# Mutating a nanobody against a Cupriavidus DUF2383 domain-containing protein

Target, the DUF2383 domain-containing protein: MLAALGDLAALCGQALEAASVSAADPQLRALLIHRANLQRRAAADLSQRAAGAPGAAPQGDGAAHRERPGDTPLQLACRRAGRSVAACGALLRGELDDPMLRPWLIRYYHEAADLLRVLEQLTREQYPATTRRSPSRPTVNRPLPHR

Starting nanobody, numbered sequentially along the chain: QVQLQESGGGLVQAGGSLRLSCAASGNVSSIYATGWYRQAPGKERELVASILRNGVALYADSVKGRFTISRDNAKNTVYLQMNSLKPEDTAVYYCAAAAGKRSLTQLLRPEYYDYWGQGTQVTVSS

Structure prediction before any mutation:
């Protein structure tokens, strides 16, 4: 629900901030910090909207217990962004009581999808297979917005 | 050889909007990324936004949420939609293109762009 999406956004922001610590390039570090701040703002907005929703139940099963040992902060941010995109898409396919929520979720969906594409690109560049990074088209590019 | 032509600059009041266009011609199939840089008097050029061939978009912190970069492949044209303009956005805006593959980190730096337009003035009055 909204609270679960808020938790994912917060966790994504935490991973982005951690990834920024290891970024050597100052412009990349600033980009990661800015995206972390955007996710933290989204998490706060979602938490406020979830608190105002009638019958909203707190979610105790945060995504953090699904962490894989050995993931770098960048890989973790990428996975959490992907989960945020999926969760936001699921909410958009459902019925929403608040008429202002759908436009907000659409904006967040595009922001998270753009972030995911940036993180996928960075991950490919920092952790390539030893020789090749231009094989056949990636299998998971589909949910990005089409014009 | 790639040629870039900017258009759409002008004078606008704070809070207003403008859309910049960058039309590419020549060997456009070689372009890996196209972006916008801006330079205010006495300042260094700074990245505004860039879009890679695969659609990944980069934005400077100062414009994220207000500006949108997009591409029309049929017209070989990249657009910068600028909303909620502020006096601090006043600058000459340059279109730039990188031919050949670059890392995302390289595309944050202007020396990795091979072709540059002549620039278009954007002035935001209070």
């Amino acid at each position: 629900m909204l609270a679960a999406l808020g938790d994912l956004a917060a966790l994504c922001g935490q991973a982005l901030e951690a990834a920024s610590v290891s970024a050597a390039d100052p412009q990349l570090r600033a980009l990661l910090i800015h995206r972390a701040n955007l996710q933290r703002r989204a998490a706060a907005d979602l938490s406020q909207r979830a608190a105002g929703a009638p019958g909203a139940a707190p979610q105790g099963d945060g995504a953090a217990h699904r962490e894989r040992p050995g993931d770098t902060p960048l890989q973790l941010a990428c996975r959490r962004a992907g989960r945020s995109v999926a969760a936001c898409g699921a909410l958009l396919r459902g019925e929403l009581d608040d008429p202002m929520l759908r436009p907000w979720l659409i904006r967040y969906y595009h922001e998270a999808a753009d972030l995911l594409r940036v993180l996928e690109q960075l991950t490919r560049e920092q952790y390539p297979a030893t020789t090749r990074r231009s094989p056949s088209r990636p299998t998971v590019n589909r949910p990005l917005p089409h014009r | 050889q790639v040629q870039l032509q900017e258009s759409g600059g002008g004078l606008v009041q704070a809070g207003g909007s403008l859309r910049l266009s960058c039309a590419a011609s020549g060997n456009v199939s070689s372009i890996y990324a196209t972006g916008w840089y801006r330079q205010a008097p006495g300042k260094e050029r700074e990245l505004v936004a860039s879009i890679l061939r695969n659609g990944v978009a980069l934005y400077a912190d100062s414009v994220k949420g207000r500006f949108t970069i997009s591409r029309d492949n049929a017209k070989n044209t990249v657009y910068l939609q600028m909303n909620s303009l502020k006096p601090e956005d006043t600058a000459v805006y340059y279109c730039a293109a990188a031919a050949g593959k670059r890392s995302l980190t390289q595309l944050l730096r202007p020396e990795y762009y091979d072709y540059w337009g002549q620039g278009t003035q954007v002035t935001v009055s209070s």

Every structure here, and every gain, loss or lack of change in binding, is computed rather than measured.

## CDR2 and target Q121

Mutant 1. The nanobody mutations L52S and N54W would together impair recognition of the target. True?

Result: True; predicted recognition is severely impaired. In the starting design, L52 rests against target Q121 and N54 hydrogen-bonds to it. The mutant shrinks one side chain and enlarges the other, and has no reliable pose. This pair alone cannot show which change is responsible.

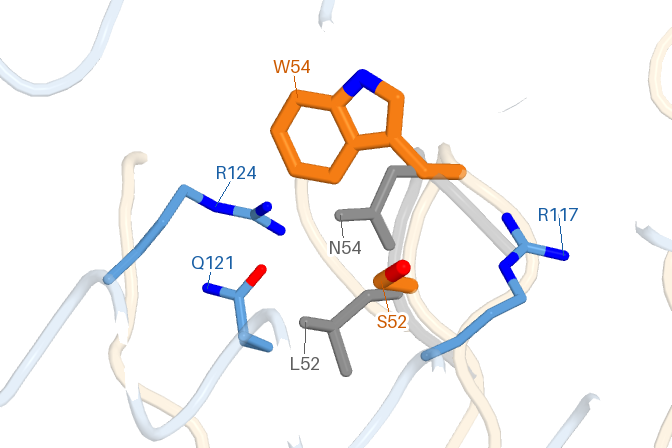
L52S and N54W on the earlier pose, with old side chains gray, new ones orange and target R117, Q121 and R124 blue. In every panel, a dashed line is a polar contact in that particular model; the description keeps to bonds found in a majority of the models.

Mutant 2. True or false: relative to the starting design, L52S alone would favor binding.

Result: False; it strongly disfavors predicted binding, and no dependable pose emerges. Serine is probably too short to replace leucine's packing against target Q121. The starting design remains the current lead.

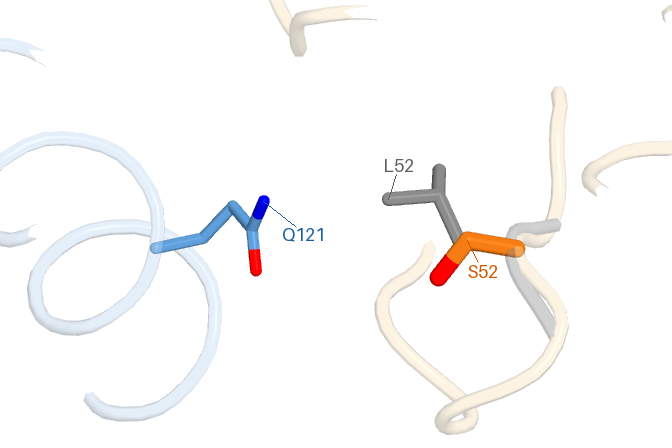
L52S on the earlier pose, beside target Q121.

## CDR3 side chains

Mutant 3. Should we expect S103T with L104V to leave binding intact, or change it?

Result: Change it for the better, by prediction. S103 only grazes target E125, whereas T103 packs against it. V104 gives up leucine's contact with target V118, keeps Q121 and L122, and adds packing on E125 alongside the existing backbone hydrogen bond. Nanobody L58 now meets V118.

The two beta-branched side chains may fit this helix more snugly, though neither can be credited alone. This mutant becomes the current lead.

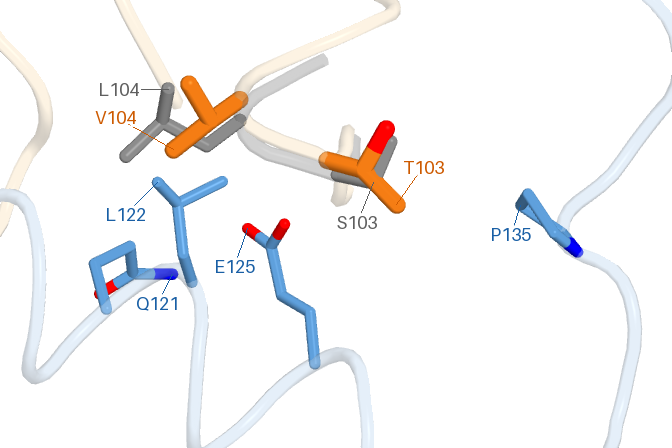
S103T and L104V near target Q121, L122, E125 and P135, with the old binder laid onto the new pose.

Mutant 4. Nanobody E111R would impair recognition of the target. True?

Result: Not true; predicted recognition holds about steady. Neither glutamate nor arginine makes a lasting target contact here, which may be why the charge reversal is tolerated. The mutation is not kept.

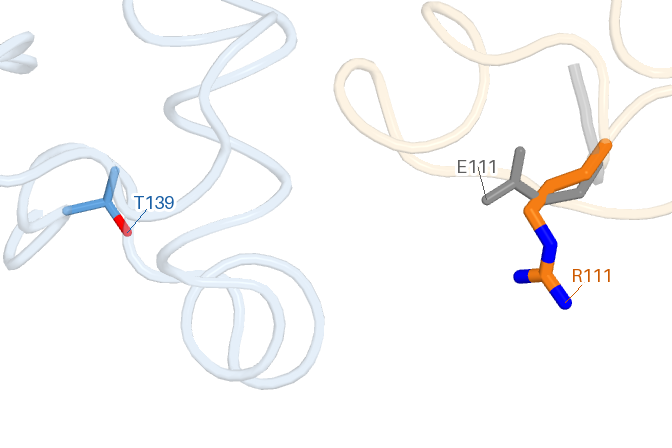
Nanobody E111R, shown with target T139.

Mutant 5. True or false: relative to the current lead, K101R would favor binding.

Result: False; modelled binding is essentially unaffected. K101 has no stable partner on the target. With arginine the pose shifts, and R101 lies near the similarly positive target R132, a pairing that offers no obvious benefit. K101 stays.

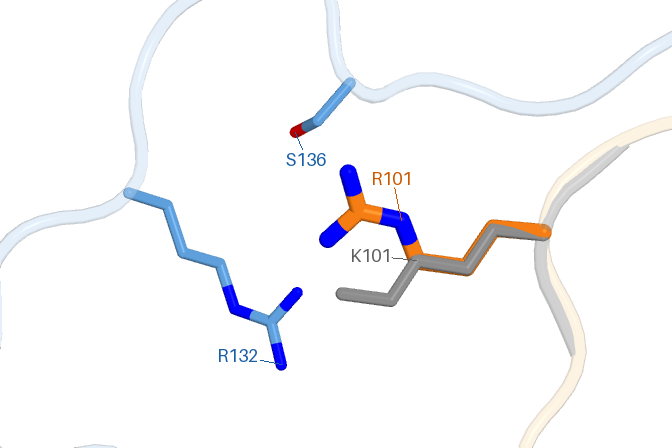
K101R with target R132 and S136, the old binder laid onto the new pose.

## CDR3 and target Q27 and L28

Mutant 6. Should we expect L108S to leave binding intact, or change it?

Result: Change it, with predicted binding much worse. L108 nestles against target Q27 and L28, near the start of a helix, while the serine mutant cannot be placed reliably. A small polar side chain probably sacrifices that packing.

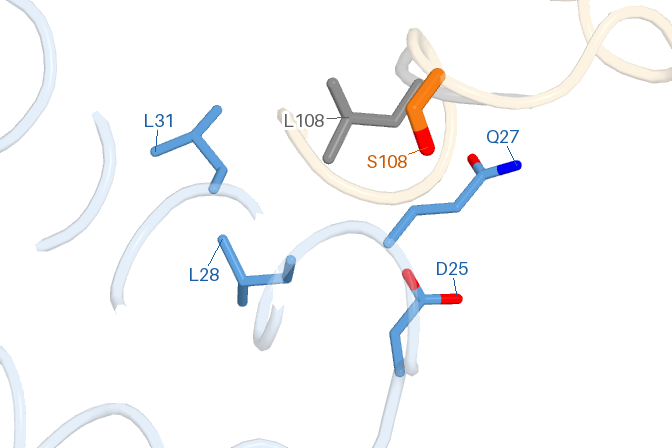
L108S on the earlier pose, with target D25, Q27, L28 and L31.

Mutant 7. L108K would impair recognition of the target. True?

Result: True; computed recognition falls sharply, leaving the pose uncertain. Lysine has the length that serine lacks, so reach alone seems insufficient. Its flexible chain and charged tip may be a poor substitute for leucine beside target L28.

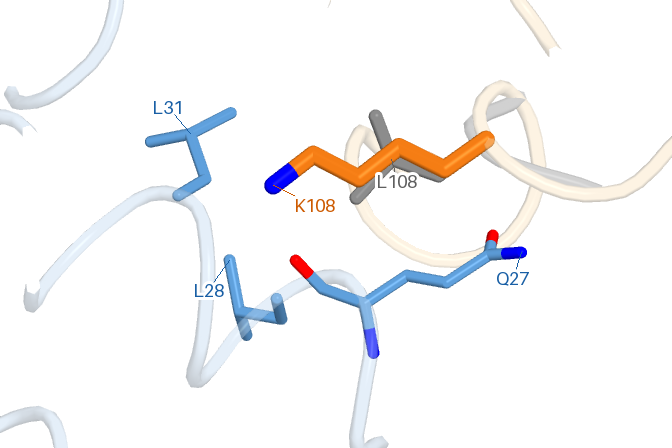
L108K on the earlier pose, with target Q27, L28 and L31.

Mutant 8. True or false: relative to the current lead, L108D would favor binding.

Result: False; it heavily disfavors predicted binding, again without a trustworthy pose. Neutral polar, positive and negative replacements all fare badly, suggesting that the patch at target Q27 and L28 needs a hydrophobic partner. The lead keeps L108.

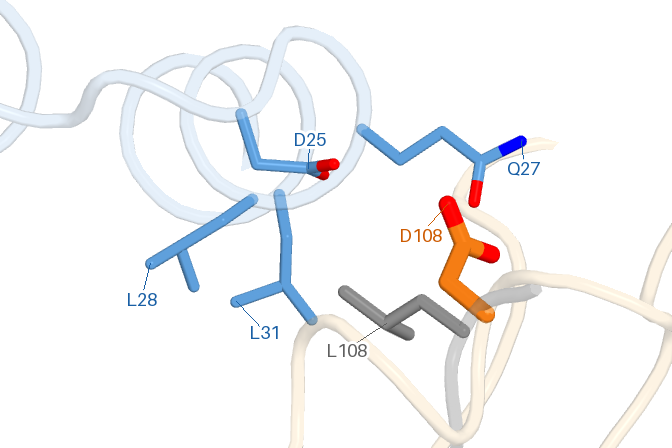
L108D on the earlier pose, with target Q27, L28 and L31.

## Polar positions in CDR2 and CDR3

Mutant 9. Would N54Y leave binding intact, or change it?

Result: Change it, far for the worse in the prediction. N54 in CDR2 hydrogen-bonds to target Q121, and the tyrosine mutant finds no convincing pose. Tyrosine can hydrogen-bond too, but its ring probably carries the polar group too far out or crowds the site. N54 stays.

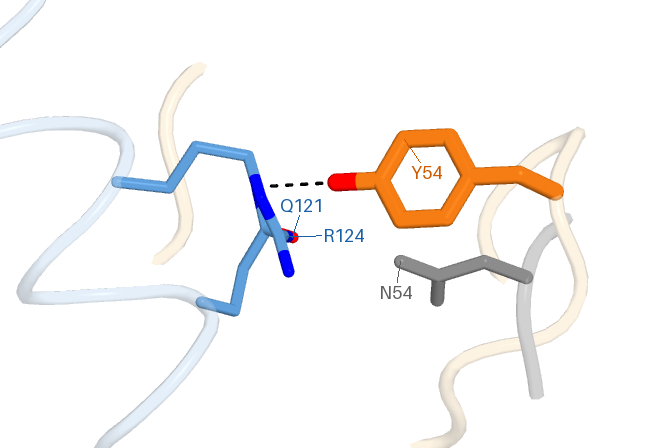
N54Y, shown with target Q121 and R124.

Mutant 10. Nanobody E111K would impair recognition of the target. True?

Result: Not true; predicted recognition improves. This CDR3 position has no persistent target contact before or after, so contacts do not explain the gain. Nor does charge alone, since arginine made little difference. K111 joins T103 and V104 in the current lead.

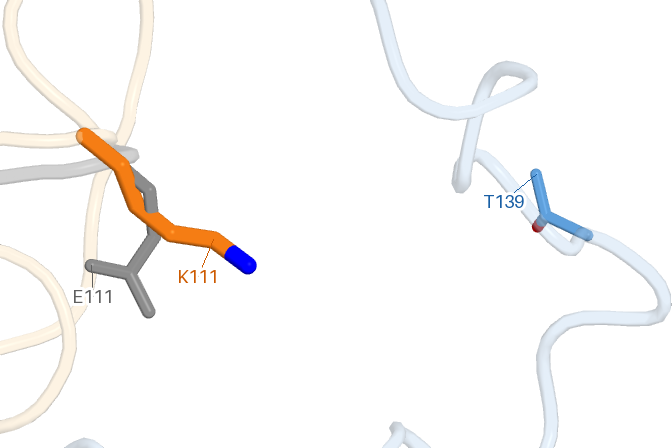
Nanobody E111K, shown with target T139.

## Hydrophobic positions in CDR2 and CDR3

Mutant 11. True or false: relative to the current lead, L58P with L108F would favor binding.

Result: False; the pair greatly weakens predicted binding and is dropped. In the lead, L58 lies against target V118, and L108 against target Q27 and L28; the mutant's placement is unresolved. Proline may distort the CDR2 backbone and phenylalanine may be too bulky, but their effects cannot be separated.

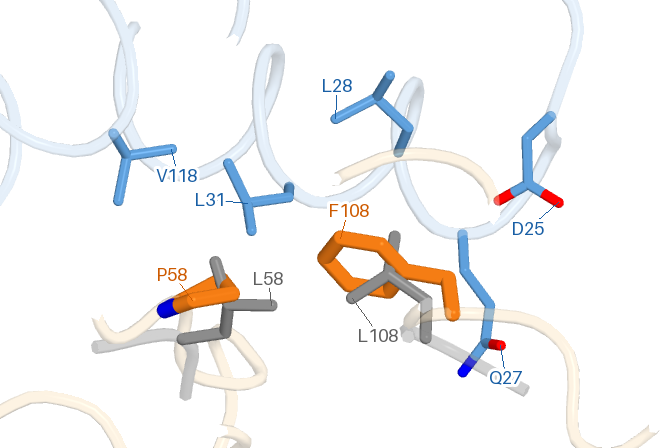
L58P and L108F, with target D25, Q27, L28, L31 and V118.

Mutant 12. Should we expect V56Y to leave binding intact, or change it?

Result: Change it, with a large predicted loss. V56 in CDR2 sits against target R117, V118 and Q121, on neighboring turns of a helix. Tyrosine yields no reliable pose, plausibly because its ring overfills a space suited to valine. V56 is retained.

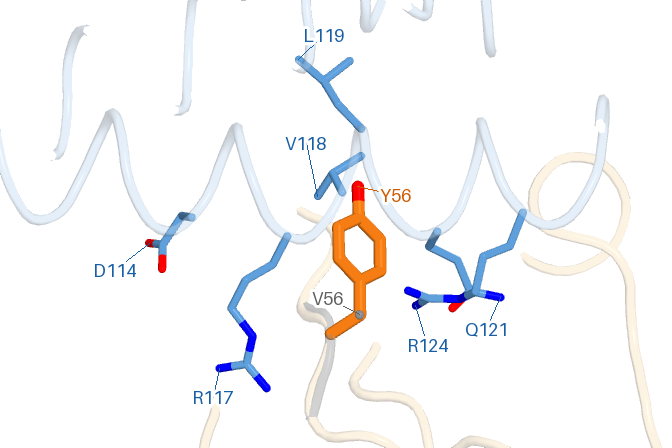
V56Y on the earlier pose, with target D114, R117, V118, L119, Q121 and R124.

Mutant 13. L52Y with L108D would impair recognition of the target. True?

Result: True; modelled recognition is far poorer, and the lead is unchanged. The leucines that contact target Q121 and the Q27–L28 patch are both replaced, and no clear pose remains. L108D was already very damaging alone, so this says little about tyrosine at position 52.

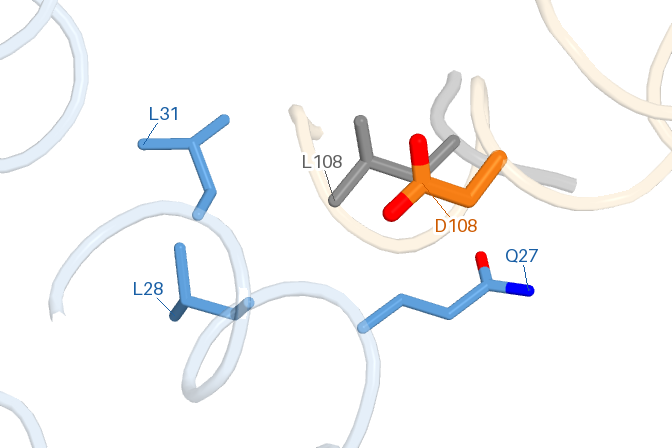
L108D on the earlier pose, beside target Q27, L28 and L31.

## CDR3 around target D25 and E125

Mutant 14. True or false: relative to the current lead, R109Y would favor binding.

Result: True; predicted binding improves. R109 forms a salt bridge with D25 in a target loop. Y109 instead hydrogen-bonds to D25 and packs against both D25 and Q27. A polar contact combined with the ring's broad surface appears to outweigh the lost charge pair. Y109 enters the current lead.

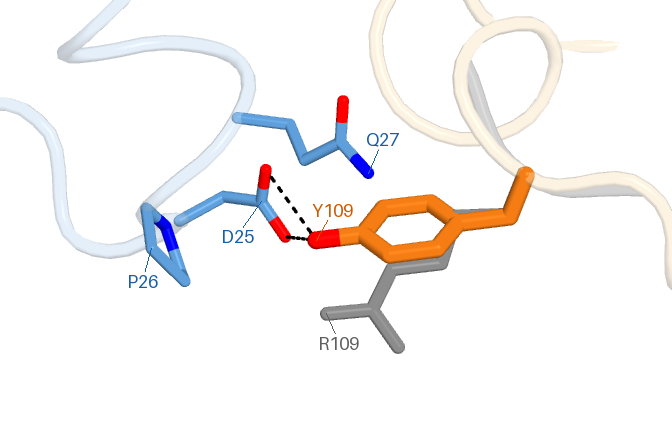
R109Y, shown with target D25, P26 and Q27.

Mutant 15. Would V104I with Y109F leave binding intact, or change it?

Result: Change it; expected binding is far worse, and neither mutation is kept. Although both look conservative, the mutant has no dependable pose. Isoleucine adds bulk where V104 meets target Q121, L122 and E125, while phenylalanine lacks the hydroxyl that presumably bonds to target D25. Either change, or both, could be responsible.

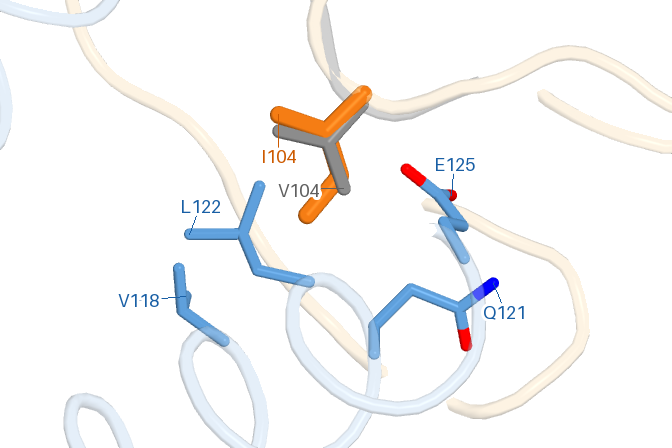
V104I, shown with target V118, Q121, L122 and E125.

## CDR1 and CDR2

Mutant 16. Y32L with L58W would impair recognition of the target. True?

Result: True; predicted recognition drops steeply, so the lead stands. Y32 in CDR1 only brushes target Q121, while L58 rests on target V118. The mutant cannot be positioned with confidence. Tryptophan may crowd the helix, or Y32 may help support the nanobody's loops, but neither mutation is tested alone.

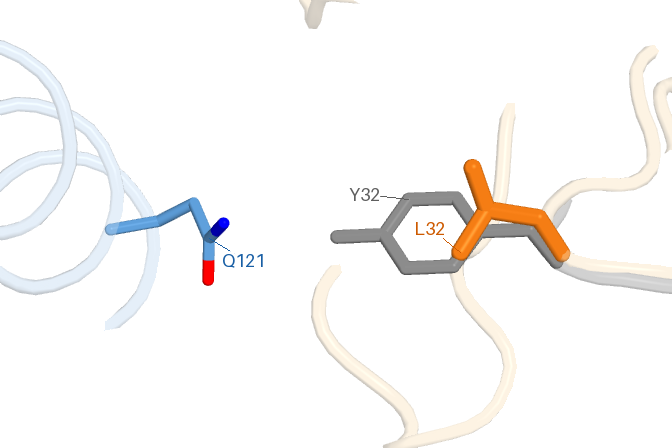
Y32L on the earlier pose, beside target Q121.

## What the target wants from a binder

The best design carries S103T, L104V, R109Y and E111K, and is predicted to bind far better than the starting nanobody, with a confidently modelled interface.

Its sequence is: QVQLQESGGGLVQAGGSLRLSCAASGNVSSIYATGWYRQAPGKERELVASILRNGVALYADSVKGRFTISRDNAKNTVYLQMNSLKPEDTAVYYCAAAAGKRTVTQLLYPKYYDYWGQGTQVTVSS

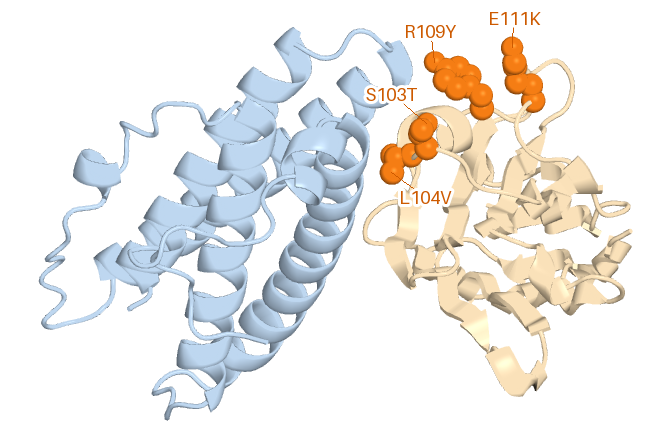
The whole final complex, with the target pale blue, the binder pale orange and side chains that differ from the start as orange spheres.

Along the target helix from R117 to E125, the predictions favor aliphatic packing and compact polar groups. In CDR2, that means L52 against target Q121, N54 hydrogen-bonding to it, a small hydrophobic V56, and L58 against target V118. In CDR3, they favor the pair T103 and V104, with the backbone of V104 bonded to target E125.

Around target D25 and Q27, they favor leucine at nanobody position 108 and a hydrogen-bonding tyrosine at 109, with T105 also touching D25. Framework D61 and K64 contact target H34 and R35, respectively, but are untested. Lysine is preferred at nanobody position 111, for no reason evident in the contacts.

The predictions argue against serine at 52, tyrosine at 54 or 56, and polar or charged residues at 108. Larger side chains at 58 and 104, proline at 58, and phenylalanine at 108 or 109 also warrant caution, though that evidence comes only from paired mutations.